Side-chain substitutions in a nanobody against a Flavobacterium lipocalin

The site on this target, a lipocalin family protein from Flavobacterium, mixes two kinds of chemistry. Its strands and neighbouring loops place nonpolar side chains among threonines, glutamines and aspartates, so a binder has to cover greasy patches without stranding polar groups away from water. The binder here is a 114-residue nanobody (VHH). All structures and binding outcomes below are computed predictions, with no measured affinities behind them.

Target sequence, possibly one domain of the protein: MIPLESKWDLVKVGTVVDGVENLTDPPQNASGCRKDYLDLKLDNTATMGDYDSTISACALTETKGIYSRSHNDLTISISGTTQVSDIMNLTNKELKLKNKATGVISVYSR

Starting nanobody: QVQLVESGGGLVQVGGSLRLSCVVSGSSLRGALLGWYRQAPGKRREMVADINSEGTTNYAGSVKGRFTISRDNAKKTSYLQMNNVKPEDTGVYYCRLNVLVKYWGQGTQVTVSS

Numbering runs sequentially along each chain and follows no antibody scheme. Substitutions are always in the nanobody, and each trial is made on, and compared with, the incumbent, the best design so far.

In the starting model, CDR3 residues V99 through Y103 lie against the target. CDR1 meets target T81, Q83 and A101, and N52 in CDR2 hydrogen-bonds to the backbone of target G80. Framework residues R44 and R45 rest on target I55 and T54.

Trial 1 is Y103→E, and predicted affinity decreases. The tyrosine in CDR3 lies across target V13 and V104, while the glutamate variant cannot be placed on the target with confidence. Two valines offer nothing to compensate a carboxylate for lost water, which is a likely reason.

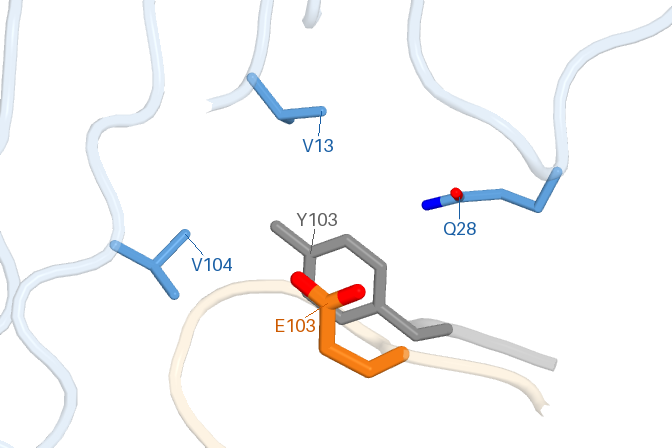
Y103→E near target V13, Q28 and V104, with the old side chain gray, the new one orange and target residues blue. Only one of the repeated predictions is pictured each time, with dashes for its possible hydrogen bonds; the text counts only contacts that most of the models share.

In trial 2, L100→W/V101→Y, the modelled interface deteriorates. In the incumbent, L100 touches target M48, I76 and Q83, and V101 touches target L10 and V13. With two large rings in their place, no reliable binding mode emerges. Crowding is plausible, though neither substitution can be blamed individually.

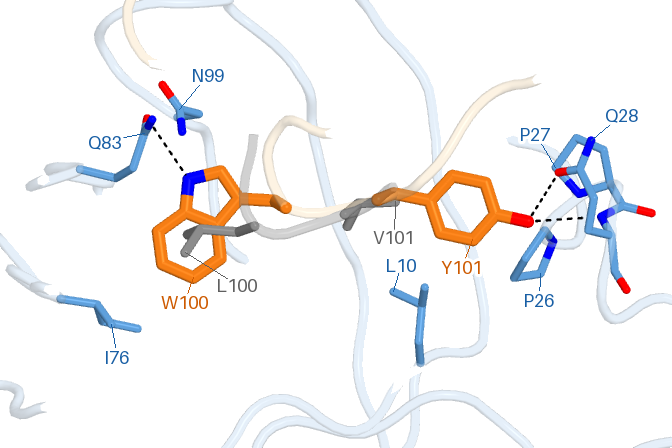
L100→W/V101→Y with target L10, P26, P27, Q28, I76, Q83 and N99.

Trial 3, G31→R/S53→G, leaves predicted binding essentially unchanged. The backbone of G31 in CDR1 hydrogen-bonds to target T81 and Q83; arginine keeps the T81 bond and leans on target A101. In CDR2, S53 only grazes target T81, and glycine makes no lasting contact. Elsewhere, S28 loses its hydrogen bond to the target A101 backbone, R45 leaves target T54, and L100 leaves target M48. Gains and losses may cancel, and the starting design remains the incumbent.

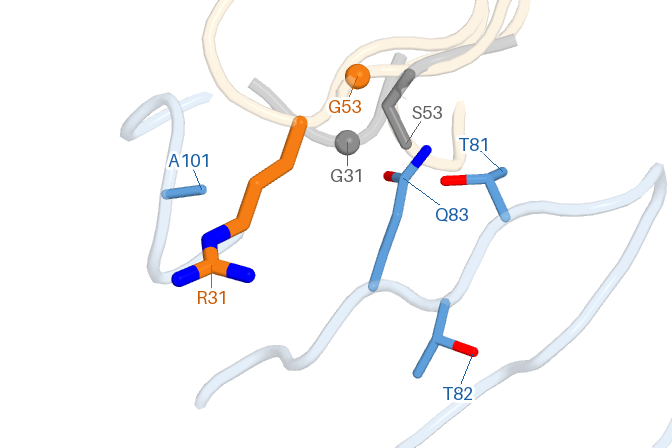
G31→R/S53→G beside target T81, T82, Q83 and A101.

Trial 4, S27→E/S28→H, is expected to reduce affinity. In CDR1, S27 brushes target T102 and V104, and S28 bonds to the backbone of target A101. The variant's placement is uncertain. Losing a small, well-positioned hydroxyl could matter, as could bringing a charge near a valine.

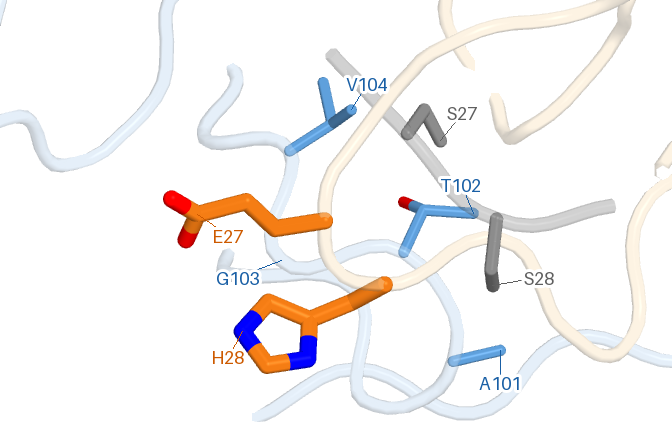
S27→E/S28→H along target A101, T102, G103 and V104.

With S27→M/L100→Y in trial 5, predicted binding is reduced. Again there is no dependable model of the complex. Tyrosine may fit poorly where leucine meets target M48, I76 and Q83, but the methionine could equally be responsible.

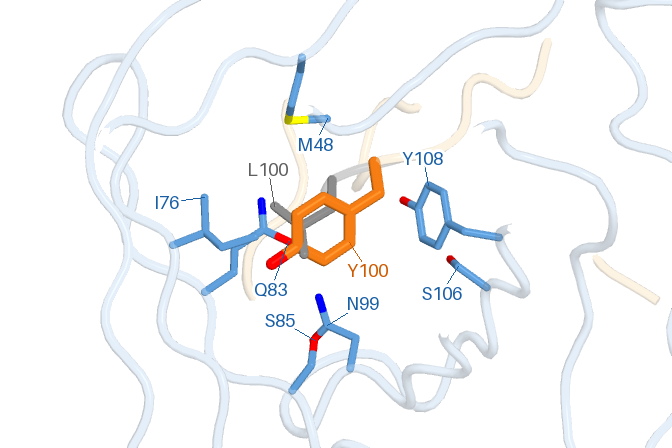
L100→Y among target M48, I76, Q83, S85, N99, S106 and Y108.

Trial 6 makes S27→H alone, and predicted affinity decreases. This one substitution is enough to leave the binding mode unresolved, which the serine's faint contact with target T102 and V104 does not explain. A small residue may be needed there for clearance or for the shape of CDR1.

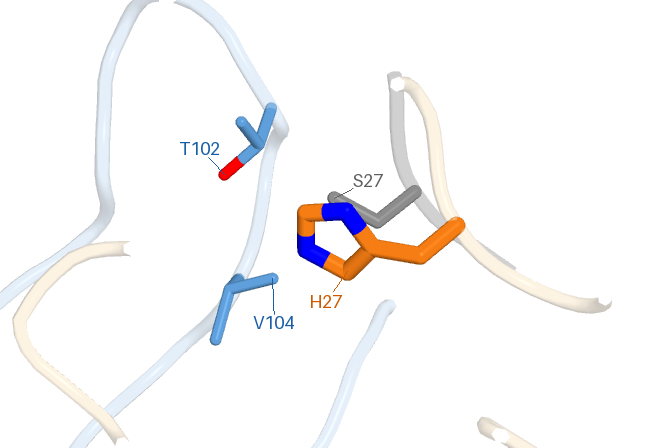
S27→H next to target T102 and V104.

The substitutions of trial 7 are S27→N/G31→I, and the modelled interface deteriorates. No trustworthy complex results. A β-branched isoleucine might disturb the backbone that bonds to target T81 and Q83, although arginine at 31 is tolerated in trial 3. Every replacement of S27 so far accompanies a decline, so the asparagine is also suspect.

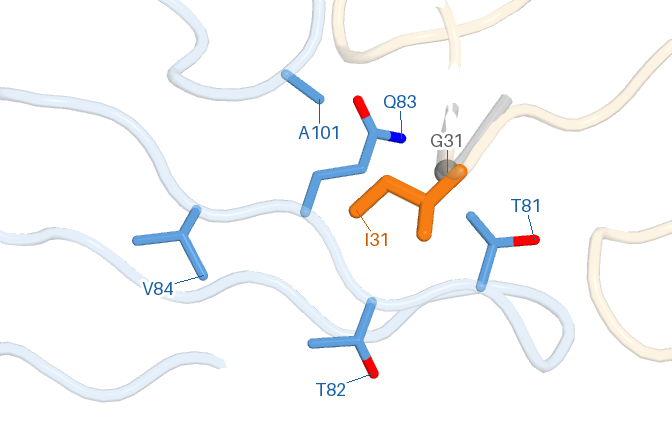
G31→I near target T81, T82, Q83, V84 and A101.

Trial 8 pairs G31→I/L100→F, and predicted binding is reduced. This variant also fails to settle into a credible position. Each of the three aromatics tried at 100 now accompanies a decline, suggesting that leucine better suits the surface around target I76, but none is tested alone.

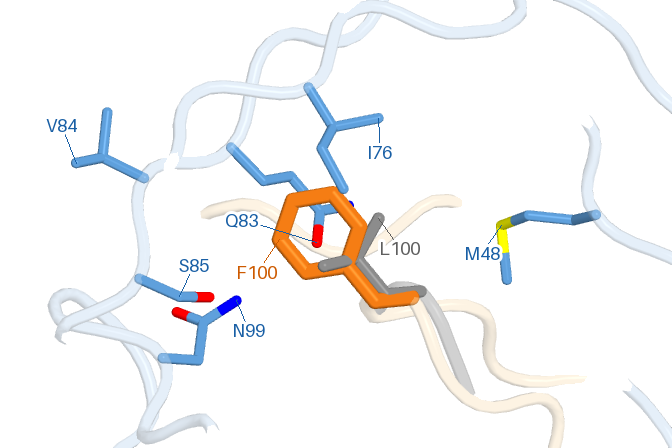
L100→F with target M48, I76, Q83, V84, S85 and N99.

In trial 9, K102→H, predicted affinity increases. Lysine in this CDR3 position bonds through its backbone to target Q28 and lies against target D50. Histidine keeps both contacts and also packs against Q28, perhaps because a compact, flat ring sits well on a glutamine. V99 gains a backbone hydrogen bond to target N99, while R45, V101 and Y103 lose contact with target T54, V13 and V104, respectively. This variant becomes the incumbent.

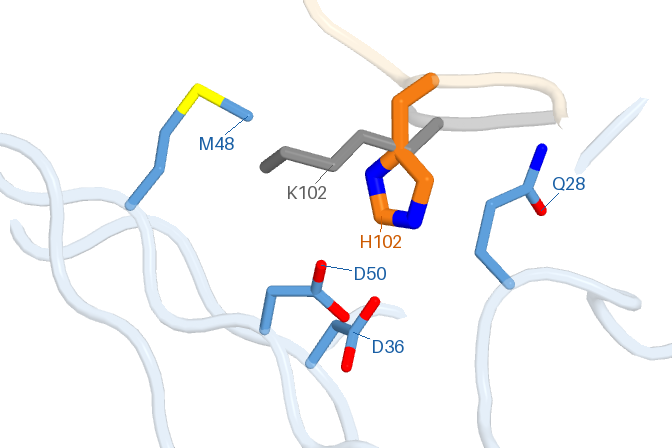
K102→H among target Q28, D36, M48 and D50.

Trial 10, G26→L/R30→Q, is expected to enhance affinity. G26 in CDR1 has no consistent partner, whereas leucine reaches target T102 and V104. Glutamine at 30 rests on target A101, as arginine does. V99 shifts from target T102 to V104 and gives up its bond to target N99, and L100 exchanges packing on target Q83 for a backbone hydrogen bond to it. Extra nonpolar cover for V104 is an appealing explanation, but the two substitutions are not separated. Both are carried forward.

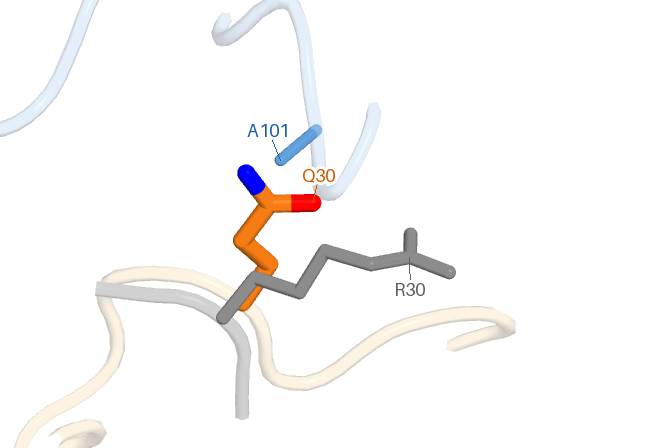
R30→Q beside target A101.

With V101→S in trial 11, predicted affinity decreases sharply. Valine sits on target L10 and V13; serine abandons both and hydrogen-bonds to target Q28. Further contacts appear, with Q39 bonding to target T54, N98 bonding to target Q83, and L100 touching target L97. The inference is that these additions, mostly hydrogen bonds that water could also supply, do not repay the loss of nonpolar burial.

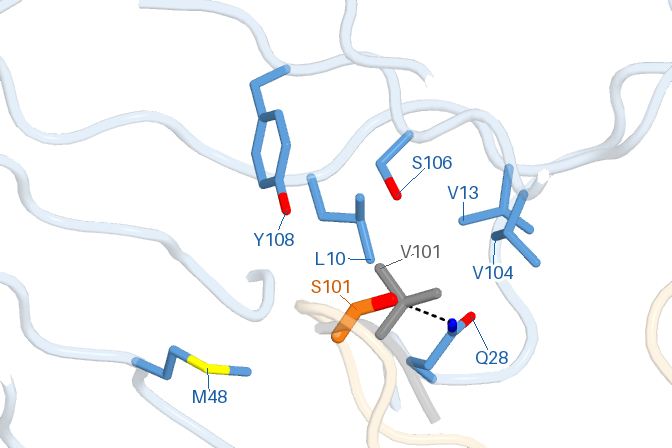
V101→S with target L10, V13, Q28, M48, V104, S106 and Y108.

Trial 12 is N98→D/Y103→F, and the modelled interface improves. Residue 98 in CDR3 only skims target Q83, before and after. The incumbent's tyrosine touches target V13, while phenylalanine spans both V13 and V104. A ring without a hydroxyl may sit more easily on two valines, though a contribution from the aspartate cannot be excluded. The pair joins the incumbent.

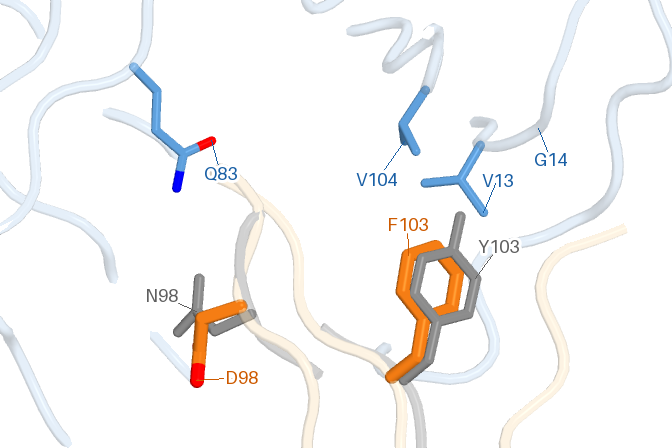
N98→D/Y103→F near target V13, G14, Q83 and V104.

After T56→I in trial 13, predicted binding is about the same. Neither side chain at this CDR2 position keeps contact with the target, so the added nonpolar surface apparently has nothing to cover. The incumbent stands.

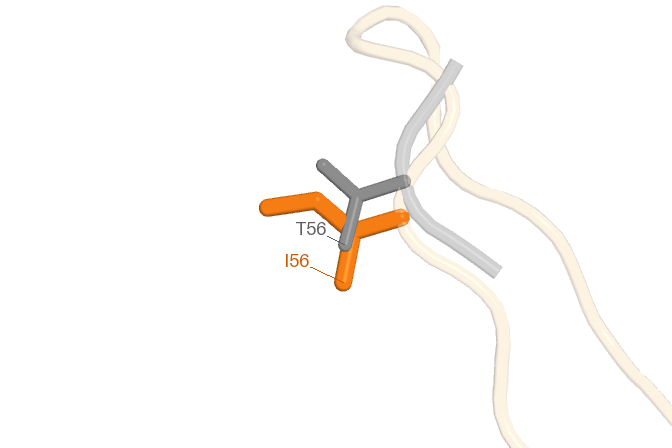
T56→I, with no target residue close enough to draw.

In trial 14, L26→Y/V99→T, predicted binding is reduced. Tyrosine leaves the leucine's place on target T102 and V104 and merely brushes target T15. Threonine at 99 also leaves V104, touching target T102 and making a backbone hydrogen bond to target N99. Both substitutions withdraw nonpolar contact from the same valine, a probable cost that cannot be divided between them.

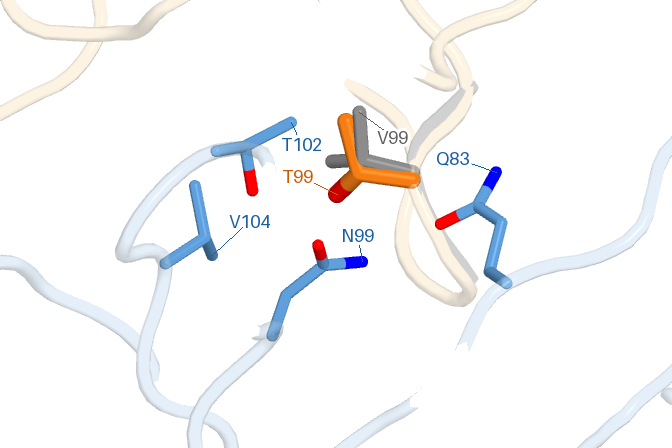
V99→T with target Q83, N99, T102 and V104.

Trial 15, E54→D, leaves predicted affinity roughly level. The CDR2 side chain shortens and keeps its charge, with no steady target partner in either form. The substitution is not retained.

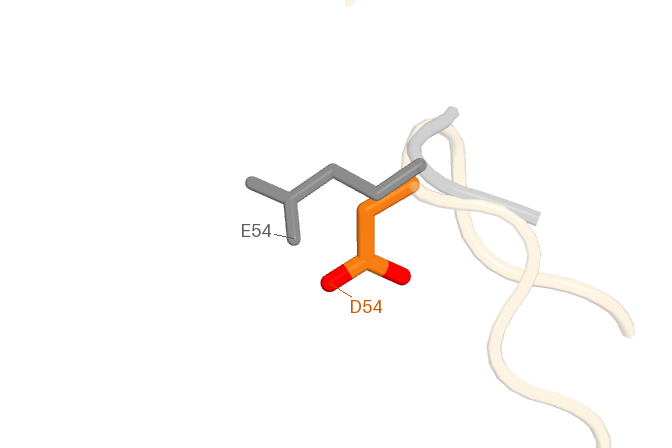
E54→D, with no target residue near enough to show.

Trial 16 is the reversion H102→K, and the modelled interface deteriorates markedly. Lysine preserves the histidine's backbone bond and packing with target Q28, and adds packing and a salt bridge with target D50. Q1 also gains a backbone hydrogen bond to target T15. These contacts do not explain the decline. Desolvating and ordering a flexible, charged chain may cost more than the ion pair returns, which would agree with trial 9.

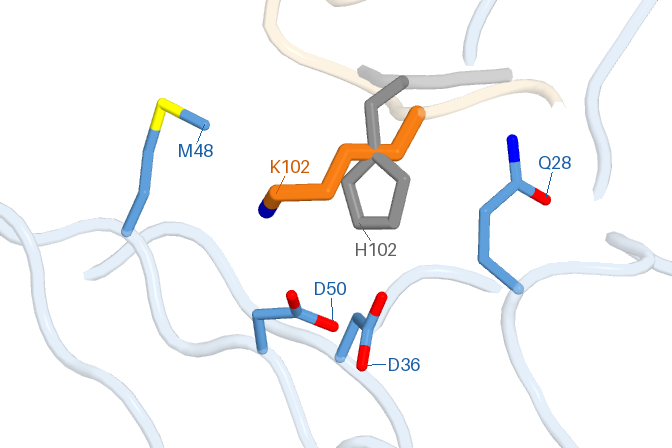
H102→K among target Q28, D36, M48 and D50.

Trial 17, F103→G, is expected to reduce affinity greatly. The ring covering target V13 and V104 is gone, and the nanobody can no longer be positioned reliably. Together with the glutamate result, this suggests that position 103 needs a substantial nonpolar surface, although glycine may also loosen the backbone.

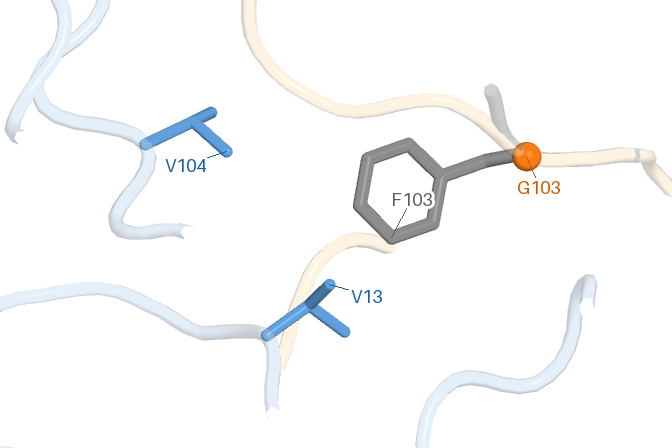
F103→G laid onto the incumbent's pose, with target V13 and V104.

The best design overall is the incumbent from trial 12, carrying G26→L/R30→Q/N98→D/K102→H/Y103→F. Its predicted binding is greatly improved over the start, and its interface is modelled with confidence.

Final nanobody: QVQLVESGGGLVQVGGSLRLSCVVSLSSLQGALLGWYRQAPGKRREMVADINSEGTTNYAGSVKGRFTISRDNAKKTSYLQMNNVKPEDTGVYYCRLDVLVHFWGQGTQVTVSS

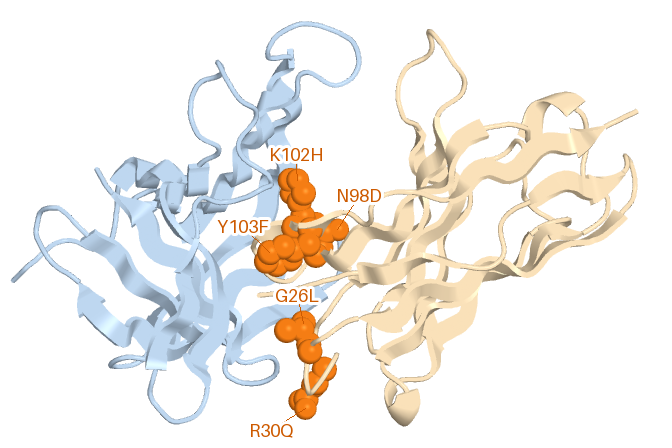
The final complex, with the target pale blue, the nanobody pale orange and side chains that differ from the start as orange spheres.

For this target, the predictions favor nonpolar cover of the strand residues L10, V13 and V104. On the nanobody, that means valine at 101 against target L10 and V13, and phenylalanine at 103 across target V13 and V104. L26 and V99 also meet target V104, and L100 meets target I76 and Q83, though the evidence for these three comes from paired substitutions. At 102, histidine against target Q28 is preferred to lysine, even when lysine pairs with target D50. Around this core, Q30 rests on target A101, L33 on target T81, and R44 and R45 on target I55 and T54.

The predictions disfavor serine at 101 and glutamate or glycine at 103. They also favor keeping serine at 27 and, less certainly, avoiding isoleucine at 31 and aromatics at 26, 100 and 101. The substitutions tried at 54 and 56 make little difference. An added hydrogen bond or salt bridge is no assurance of better predicted binding here, especially when it comes at the expense of nonpolar packing.